A glutamate near the end of a helix marks this site on the target, a PTS EIIB type-2 domain-containing protein from Enterococcus. The binder is a nanobody.

Target sequence: MKKVNILCVCGAGLGTSLMAKMKVDKLLKEVGLKANVEATDAGSVRGQKVDLIVTTEAISKALGEVAGSKMVTVKNFADNAEFRNSVLPILNEFMEAGE

Starting nanobody: QVQLQESGGGLVQAGGSLRLSCAASGRTSRLNEVGWFRQAPGKEREFVTAIIVRSGYTNYADSVKGRFTISRDNAKNTAYLQMNSLKPEDTAVYYCAGSSRVVGDSSEDMKYWGQGTQVTVSS

Predicted starting complex, target first:
């Protein structure tokens, strides 16, 4: 089965992108979805083909639509409940598509 | 379509134990979360516990942690709820619930429901 590729792009310094990566990794373990997760900057996004971009509203607006990628935004990455509620639905979609 | 059927409810004395079963049938390959909710008369239905089929990850309501254990036999498509150290406040109709998605403790997002089994804990 092809692994899902996920980018975390926060733009508020490396710390928030790495926090997002850690939270995505934890959630992937919980749901049992195999995926590659990387933290990166906004300038590097368009050169990569990924399945999901986890980002902020500001960066999402600046990037616009990225062909072939789904995008989710999180307002407060430190809020575990918000992060889960924002990201989990798209992980469910990937698990359903991989059936 | 997934059908869920609970069994194992009944009357038990406080401090006792009871094991509930939830047998799944139909398109069970689509089932990724199985859990238990309970509803006492006059109260809202509340989350008890759930297990995620793909990962084995479990979650428990604070009120049952250390007393209740969820498990699943994948070959039989059956989830079990082992209830130990039962208290009168555990008295409720227990519902098995399931989803093709990981939905956590949200009853609104569960798609499949059993008919419920009564658990009564006497003092």
């Amino acid at each position: 089965m092809k692994k899902v590729n996920i980018l975390c792009v926060c733009g508020a310094g490396l710390g928030t992108s790495l926090m997002a990566k850690m939270k995505v990794d934890k959630l992937l373990k919980e749901v049992g979805l195999k995926a590659n997760v990387e933290a990166t900057d906004a300038g590097s996004v368009r050169g990569q083909k990924v399945d999901l971009i986890v980002t902020t509203e500001a960066i999402s607006k600046a990037l616009g639509e990225v062909a072939g990628s789904k995008m989710v935004t999180v307002k407060n990455f430190a809020d575990n409940a918000e992060f889960r509620n924002s990201v989990l639905p798209i992980l469910n979609e990937f698990m359903e598509a991989g059936e | 379509q997934v059908q869920l059927q609970e069994s194992g409810g009944g009357l038990v004395q406080a401090g006792g134990s009871l094991r509930l079963s939830c047998a799944a049938s139909g398109r069970t390959s689509r089932l990724n979360e199985v859990g238990w909710f309970r509803q006492a008369p006059g109260k809202e239905r509340e989350f008890v516990t759930a297990i995620i089929v793909r990962s084995g990850y479990t979650n428990y309501a604070d009120s049952v942690k250390g007393r209740f254990t969820i498990s699943r036999d994948n070959a039989k498509n059956t989830a079990y709820l082992q209830m130990n150290s039962l208290k009168p406040e555990d008295t409720a109709v227990y519902y098995c619930a399931g989803s093709s998605r990981v939905v956590g403790d949200s009853s609104e997002d569960m798609k499949y429901w059993g008919q419920g089994t009564q658990v009564t804990v006497s003092s």

Numbering runs sequentially along each chain and follows no antibody scheme. All structures and effects on binding here are computed, not measured.

At the start, the binder's CDR2 meets that glutamate, Glu30, through Ile52, Ser55 and Tyr57, while CDR3 reaches the target's last helix through Arg101 and Val102. Each design mutates the parent, meaning the best design so far. Mutations always refer to the binder.

## Design 1: S55Q

Once S55Q is introduced, the predicted interaction weakens sharply. In the parent, Ser55 of CDR2 hydrogen-bonds to the backbone of the target's Glu30; the variant has no reliable pose. Glutamine may be too long to make that close bond.

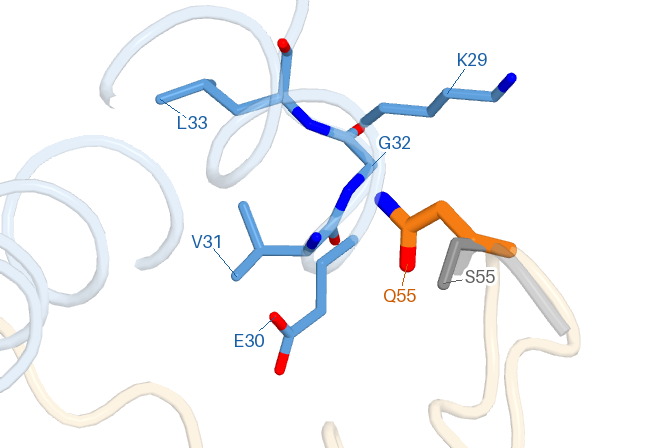
S55Q overlaid on the parent's pose near target Glu30 and Val31, with the old side chain gray, the new one orange and target residues blue. In every panel, a dashed line is a polar contact in that particular model; a bond that most other predictions lack is treated as absent in the text.

## Design 2: R101E/V102I

The modelled interaction between the target and the R101E/V102I variant suffers badly, leaving no dependable pose. In the parent's CDR3, Arg101 forms a salt bridge with target Glu96, and Val102 lies against target Val31 and Leu88. Glutamate facing glutamate would probably repel, though this design cannot separate the two mutations.

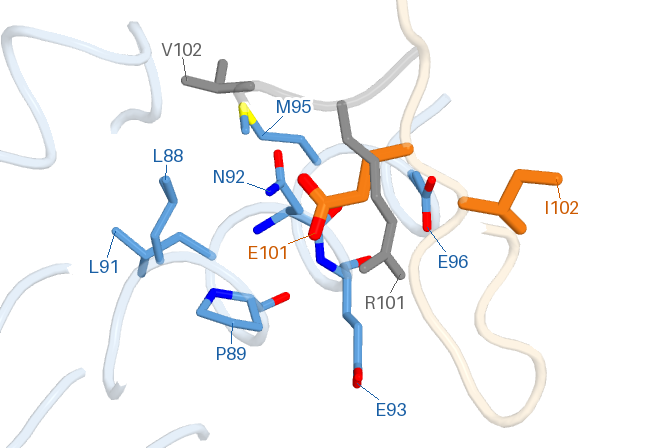
R101E/V102I overlaid on the parent's pose near target Leu88, Asn92 and Glu96.

## Design 3: R54V/G104Y

The R54V/G104Y variant is predicted to bind more avidly than the parent. In CDR2, Val54 keeps the arginine's contact with target Gly32 but not Met95, and binder Ile52 loses touch with Glu30. In CDR3, Gly104 has no lasting contact, whereas Tyr104 rests on target Leu27, Arg84 and Leu88 and hydrogen-bonds to Glu30.

A ring covering leucines with a hydroxyl to offer an acid is a plausible source of the gain, but neither mutation is tested alone. Both carry forward.

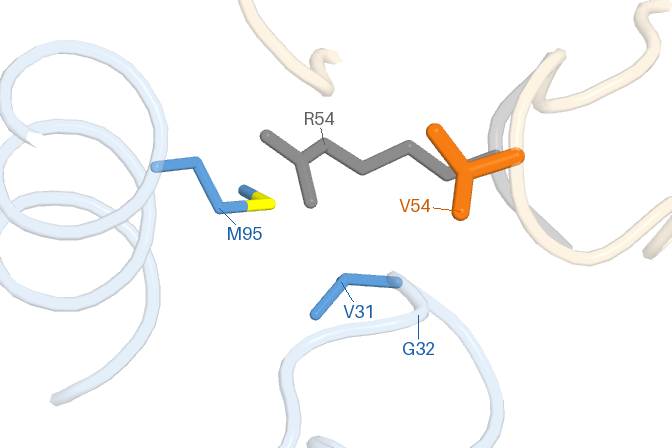
R54V beside target Val31, Gly32 and Met95.

## Design 4: Y57I

With Y57I in place, predicted binding falls. Isoleucine still touches target Glu30 from CDR2, as tyrosine does, and binder Ser55 now packs there too. However, the Ile52 contact with target Val31 and the Val102 contact with target Leu88 disappear, suggesting that tyrosine helps seat both loops.

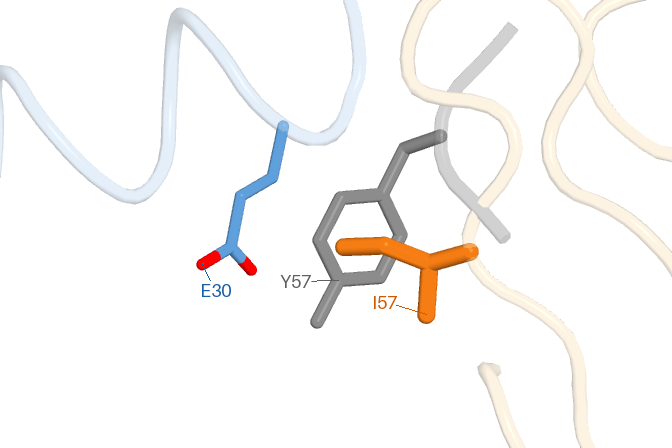
Y57I beside target Glu30.

## Design 5: Y57R

Once Y57R is introduced, the computed interaction weakens greatly, with no credible pose. Arginine might seem a natural partner for target Glu30, but the parent's contact is a packing one, which a flexible charged chain may reproduce poorly.

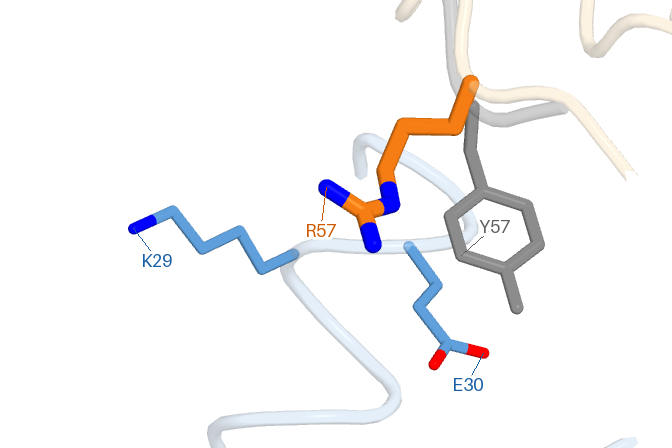
Y57R overlaid on the parent's pose near target Lys29 and Glu30.

## Design 6: S55T

The predicted interaction between the target and the S55T variant suffers severely, and its pose is uncertain. Threonine retains the hydroxyl that serine offers the target's Glu30 backbone, but adds a methyl group. Together with S55Q, this suggests little spare room.

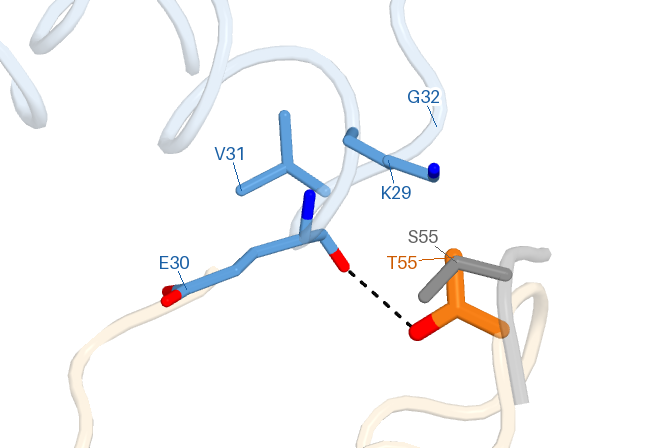
S55T beside target Lys29, Glu30, Val31 and Gly32.

## Design 7: N32Y

The N32Y variant is expected to bind less avidly than the parent. Asn32 in CDR1 has no consistent target contact, and tyrosine only grazes target Met95, Glu96 and Glu99. The ring seems to bring bulk to an acidic patch without finding a firm partner.

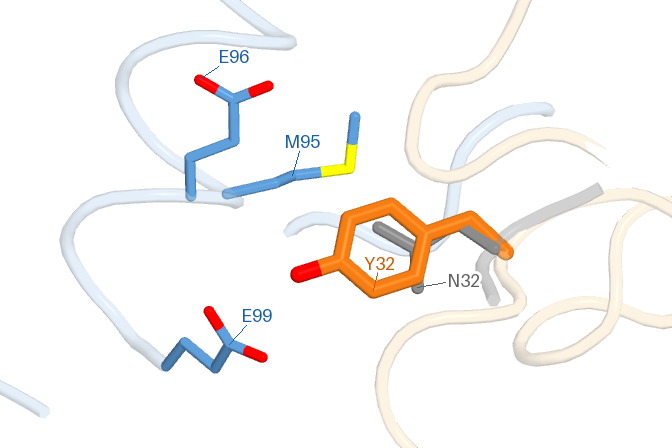
N32Y near target Met95, Glu96 and Glu99.

## Design 8: R101S/D105E

With R101S/D105E in place, modelled binding drops steeply and no reliable pose emerges. In this parent, Arg101 hydrogen-bonds to the target's Pro89 backbone, packs against Asn92 and pairs with Glu96, while Asp105, also in CDR3, merely brushes target Arg84. Serine lacks arginine's reach and charge, making it the likelier cause, although D105E may contribute.

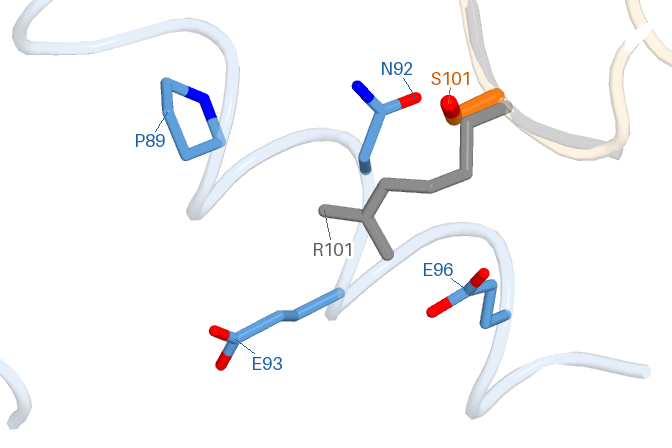
R101S overlaid on the parent's pose near target Pro89, Asn92 and Glu96.

## Design 9: R30H/Y57A

Once R30H/Y57A is introduced, the predicted interaction weakens drastically, with no settled pose. The binder's Arg30 in CDR1 only skims target Glu99, whereas alanine removes the Tyr57 ring from target Glu30. That loss fits the earlier results at position 57, but the effects are not separated.

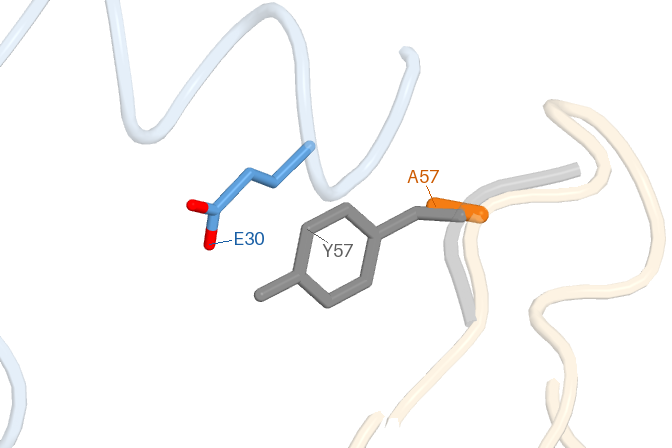
Y57A overlaid on the parent's pose near target Glu30.

## Design 10: Y57W/Y104I

The computed interaction between the target and the Y57W/Y104I variant suffers heavily, and the pose is unreliable. Both parent tyrosines touch target Glu30. Tryptophan may be too bulky at position 57, and isoleucine at 104 could suit the target's leucines but cannot supply the hydrogen bond. Either could be responsible.

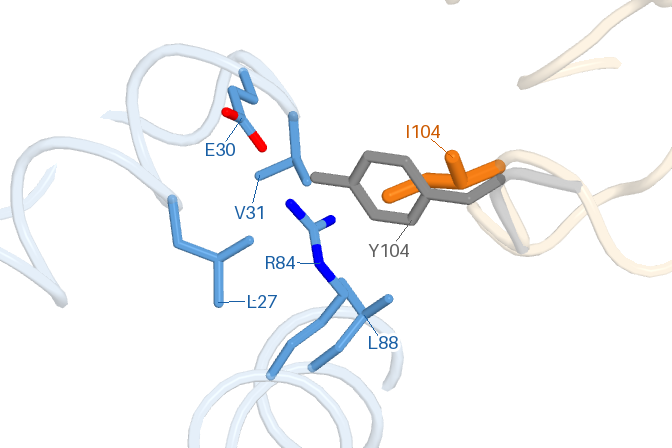
Y104I among target Leu27, Glu30, Arg84 and Leu88.

## Design 11: V102I

The V102I variant is predicted to bind about as well as the parent. Isoleucine preserves valine's packing on target Val31 and Leu88 and its backbone hydrogen bond to Asn92, and also reaches Met95. The extra contact brings no clear gain, so Val102 stays. This tolerance points to R101E as the problem in design 2, although the parent there differs.

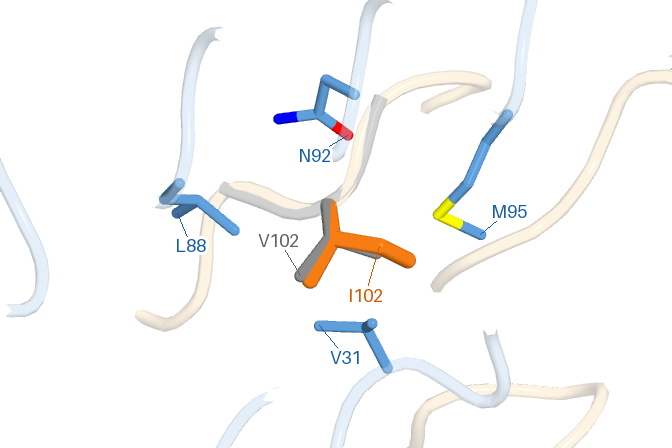
V102I among target Val31, Leu88, Asn92 and Met95.

## Design 12: S55R/Y57H

With S55R/Y57H in place, predicted binding plunges, leaving no trustworthy pose. Both mutations alter CDR2 contacts with target Glu30. Arginine probably crowds the backbone that serine bonds to, and histidine offers a smaller packing surface than tyrosine; their separate effects are unknown.

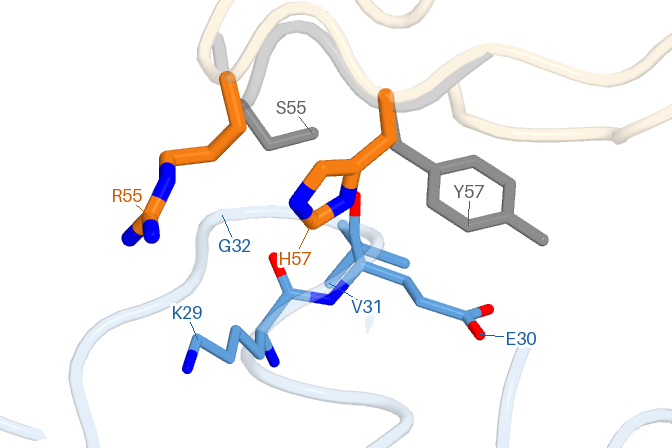
S55R/Y57H overlaid on the parent's pose near target Lys29, Glu30 and Val31.

## Design 13: M110F

Once M110F is introduced, the modelled interaction strengthens. Neither methionine nor phenylalanine at this CDR3 position makes steady contact with the target, so contacts do not explain the gain. The ring might support the loop's shape. M110F joins the parent.

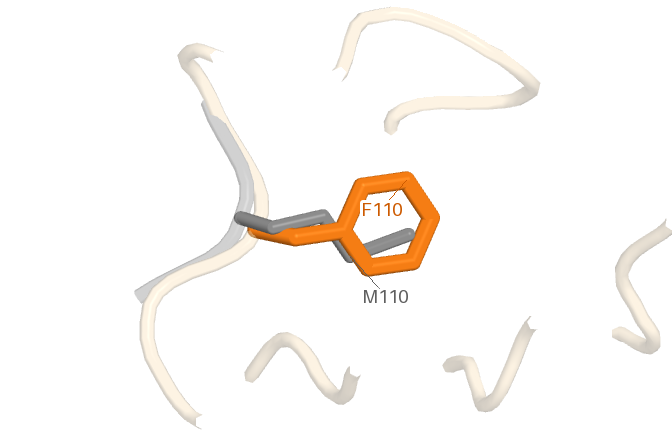
M110F, with no target residue close enough to be drawn.

## Design 14: S55F/V102T

The predicted interaction between the target and the S55F/V102T variant suffers greatly, with no convincing pose. Phenylalanine removes the hydroxyl that bonds to the target's Glu30 backbone. Threonine keeps valine's shape but would bring a polar group to target Val31 and Leu88. Given the earlier results at position 55, V102T cannot be judged from this pair.

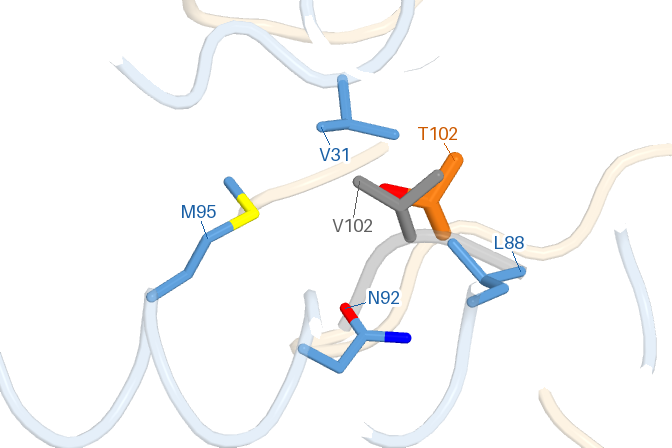
V102T overlaid on the parent's pose near target Val31, Leu88, Asn92 and Met95.

## Design 15: N32R

The N32R variant is expected to bind more avidly than the parent. Asn32 now lightly touches target Met95 and Glu99. Arginine packs against Met95, hydrogen-bonds to its backbone and forms a salt bridge with Glu99. Length and positive charge together appear to suit the target's acidic tail, where tyrosine makes only glancing contact. N32R carries forward.

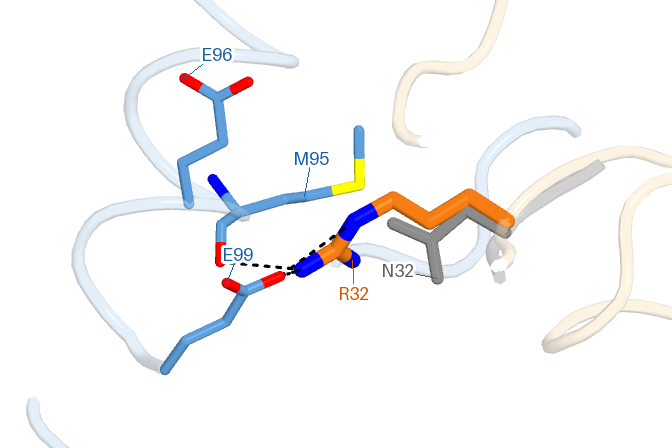
N32R beside target Met95, Glu96 and Glu99.

## Design 16: I52A/Y57K

With I52A/Y57K in place, computed binding falls a long way and the pose is unresolved. Alanine shortens the CDR2 side chain that covers target Val31, while lysine replaces the ring on target Glu30. Both could cost packing, and as with Y57R, positive charge does not appear to compensate.

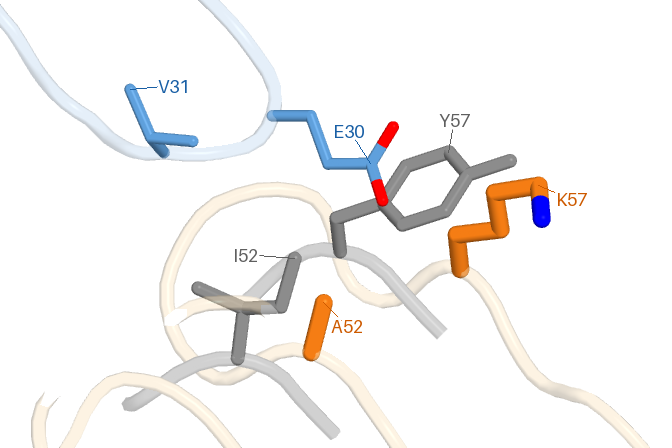
I52A/Y57K beside target Glu30 and Val31.

## Design 17: R32N/Y104E

Once R32N/Y104E is introduced, the predicted interaction weakens sharply, without a dependable pose. Reverting Arg32 gives up the charge that pairs with target Glu99. Glutamate at 104 would sit among the target's leucines and near Glu30, a poor match despite nearby Arg84. Both mutations probably contribute.

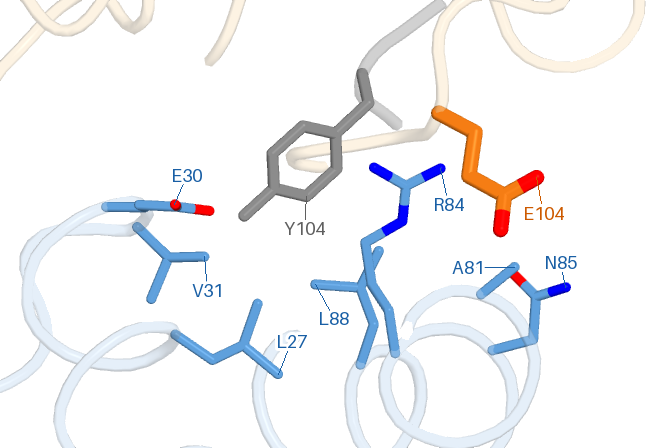
Y104E overlaid on the parent's pose near target Leu27, Glu30, Arg84 and Leu88.

## Design 18: Y57L

The modelled interaction between the target and the Y57L variant suffers badly. Leucine still contacts target Glu30, and binder Arg32 gains packing on Glu99. But Arg32 stops packing on Met95, and binder Tyr104 leaves Leu27. As with Y57I, contacts shift in other loops, suggesting that Tyr57 helps set the binder's orientation.

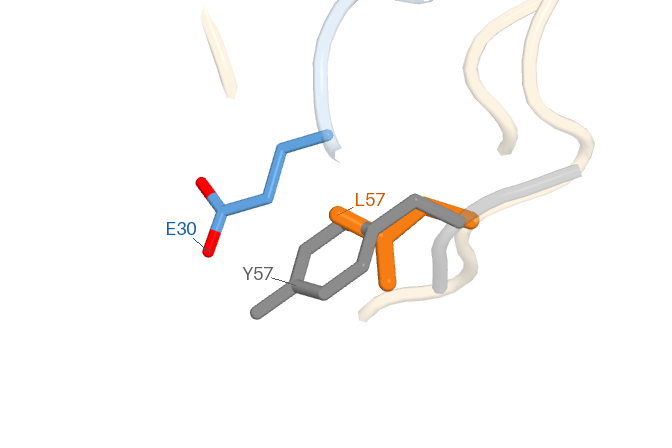
Y57L beside target Glu30.

## The resulting binder

The best design overall is design 15, carrying N32R/R54V/G104Y/M110F. It is predicted to bind far better than the starting nanobody, with moderate confidence in the modelled interface.

Final sequence: QVQLQESGGGLVQAGGSLRLSCAASGRTSRLREVGWFRQAPGKEREFVTAIIVVSGYTNYADSVKGRFTISRDNAKNTAYLQMNSLKPEDTAVYYCAGSSRVVYDSSEDFKYWGQGTQVTVSS

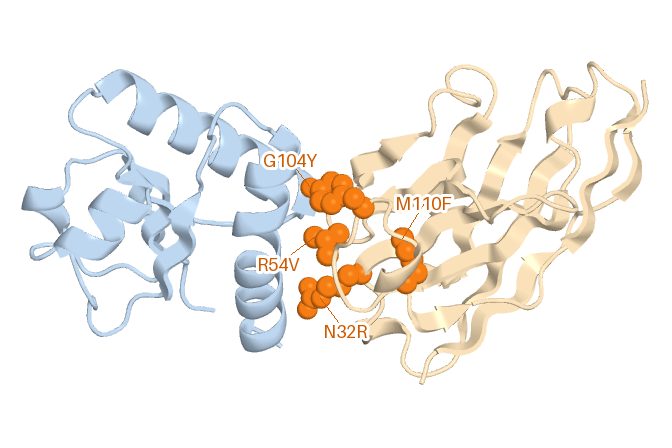
The whole final complex, with the target pale blue, the binder pale orange and side chains that differ from the start as orange spheres.

## What the target wants

Around target Glu30, the predictions favor a small hydrogen-bonding serine at binder position 55, a tyrosine ring at 57, and a tyrosine at 104 that also covers the target's Leu27 and Leu88. Over target Val31, they favor hydrophobic side chains: Ile52, and valine or isoleucine at 102, whose backbone bonds to target Asn92.

At the target's acidic C-terminal end, they favor long, positive side chains, with binder Arg101 on Glu96 and Arg32 on Glu99. Phe110 helps without a steady contact, while the individual roles of Val54 and Ile52 remain untested.

The predictions argue against enlarging Ser55, replacing Tyr57, removing either arginine or putting tyrosine at 32. They also discourage treating Glu30 as a simple charge partner: every design with arginine or lysine at 55 or 57 is predicted to bind far worse.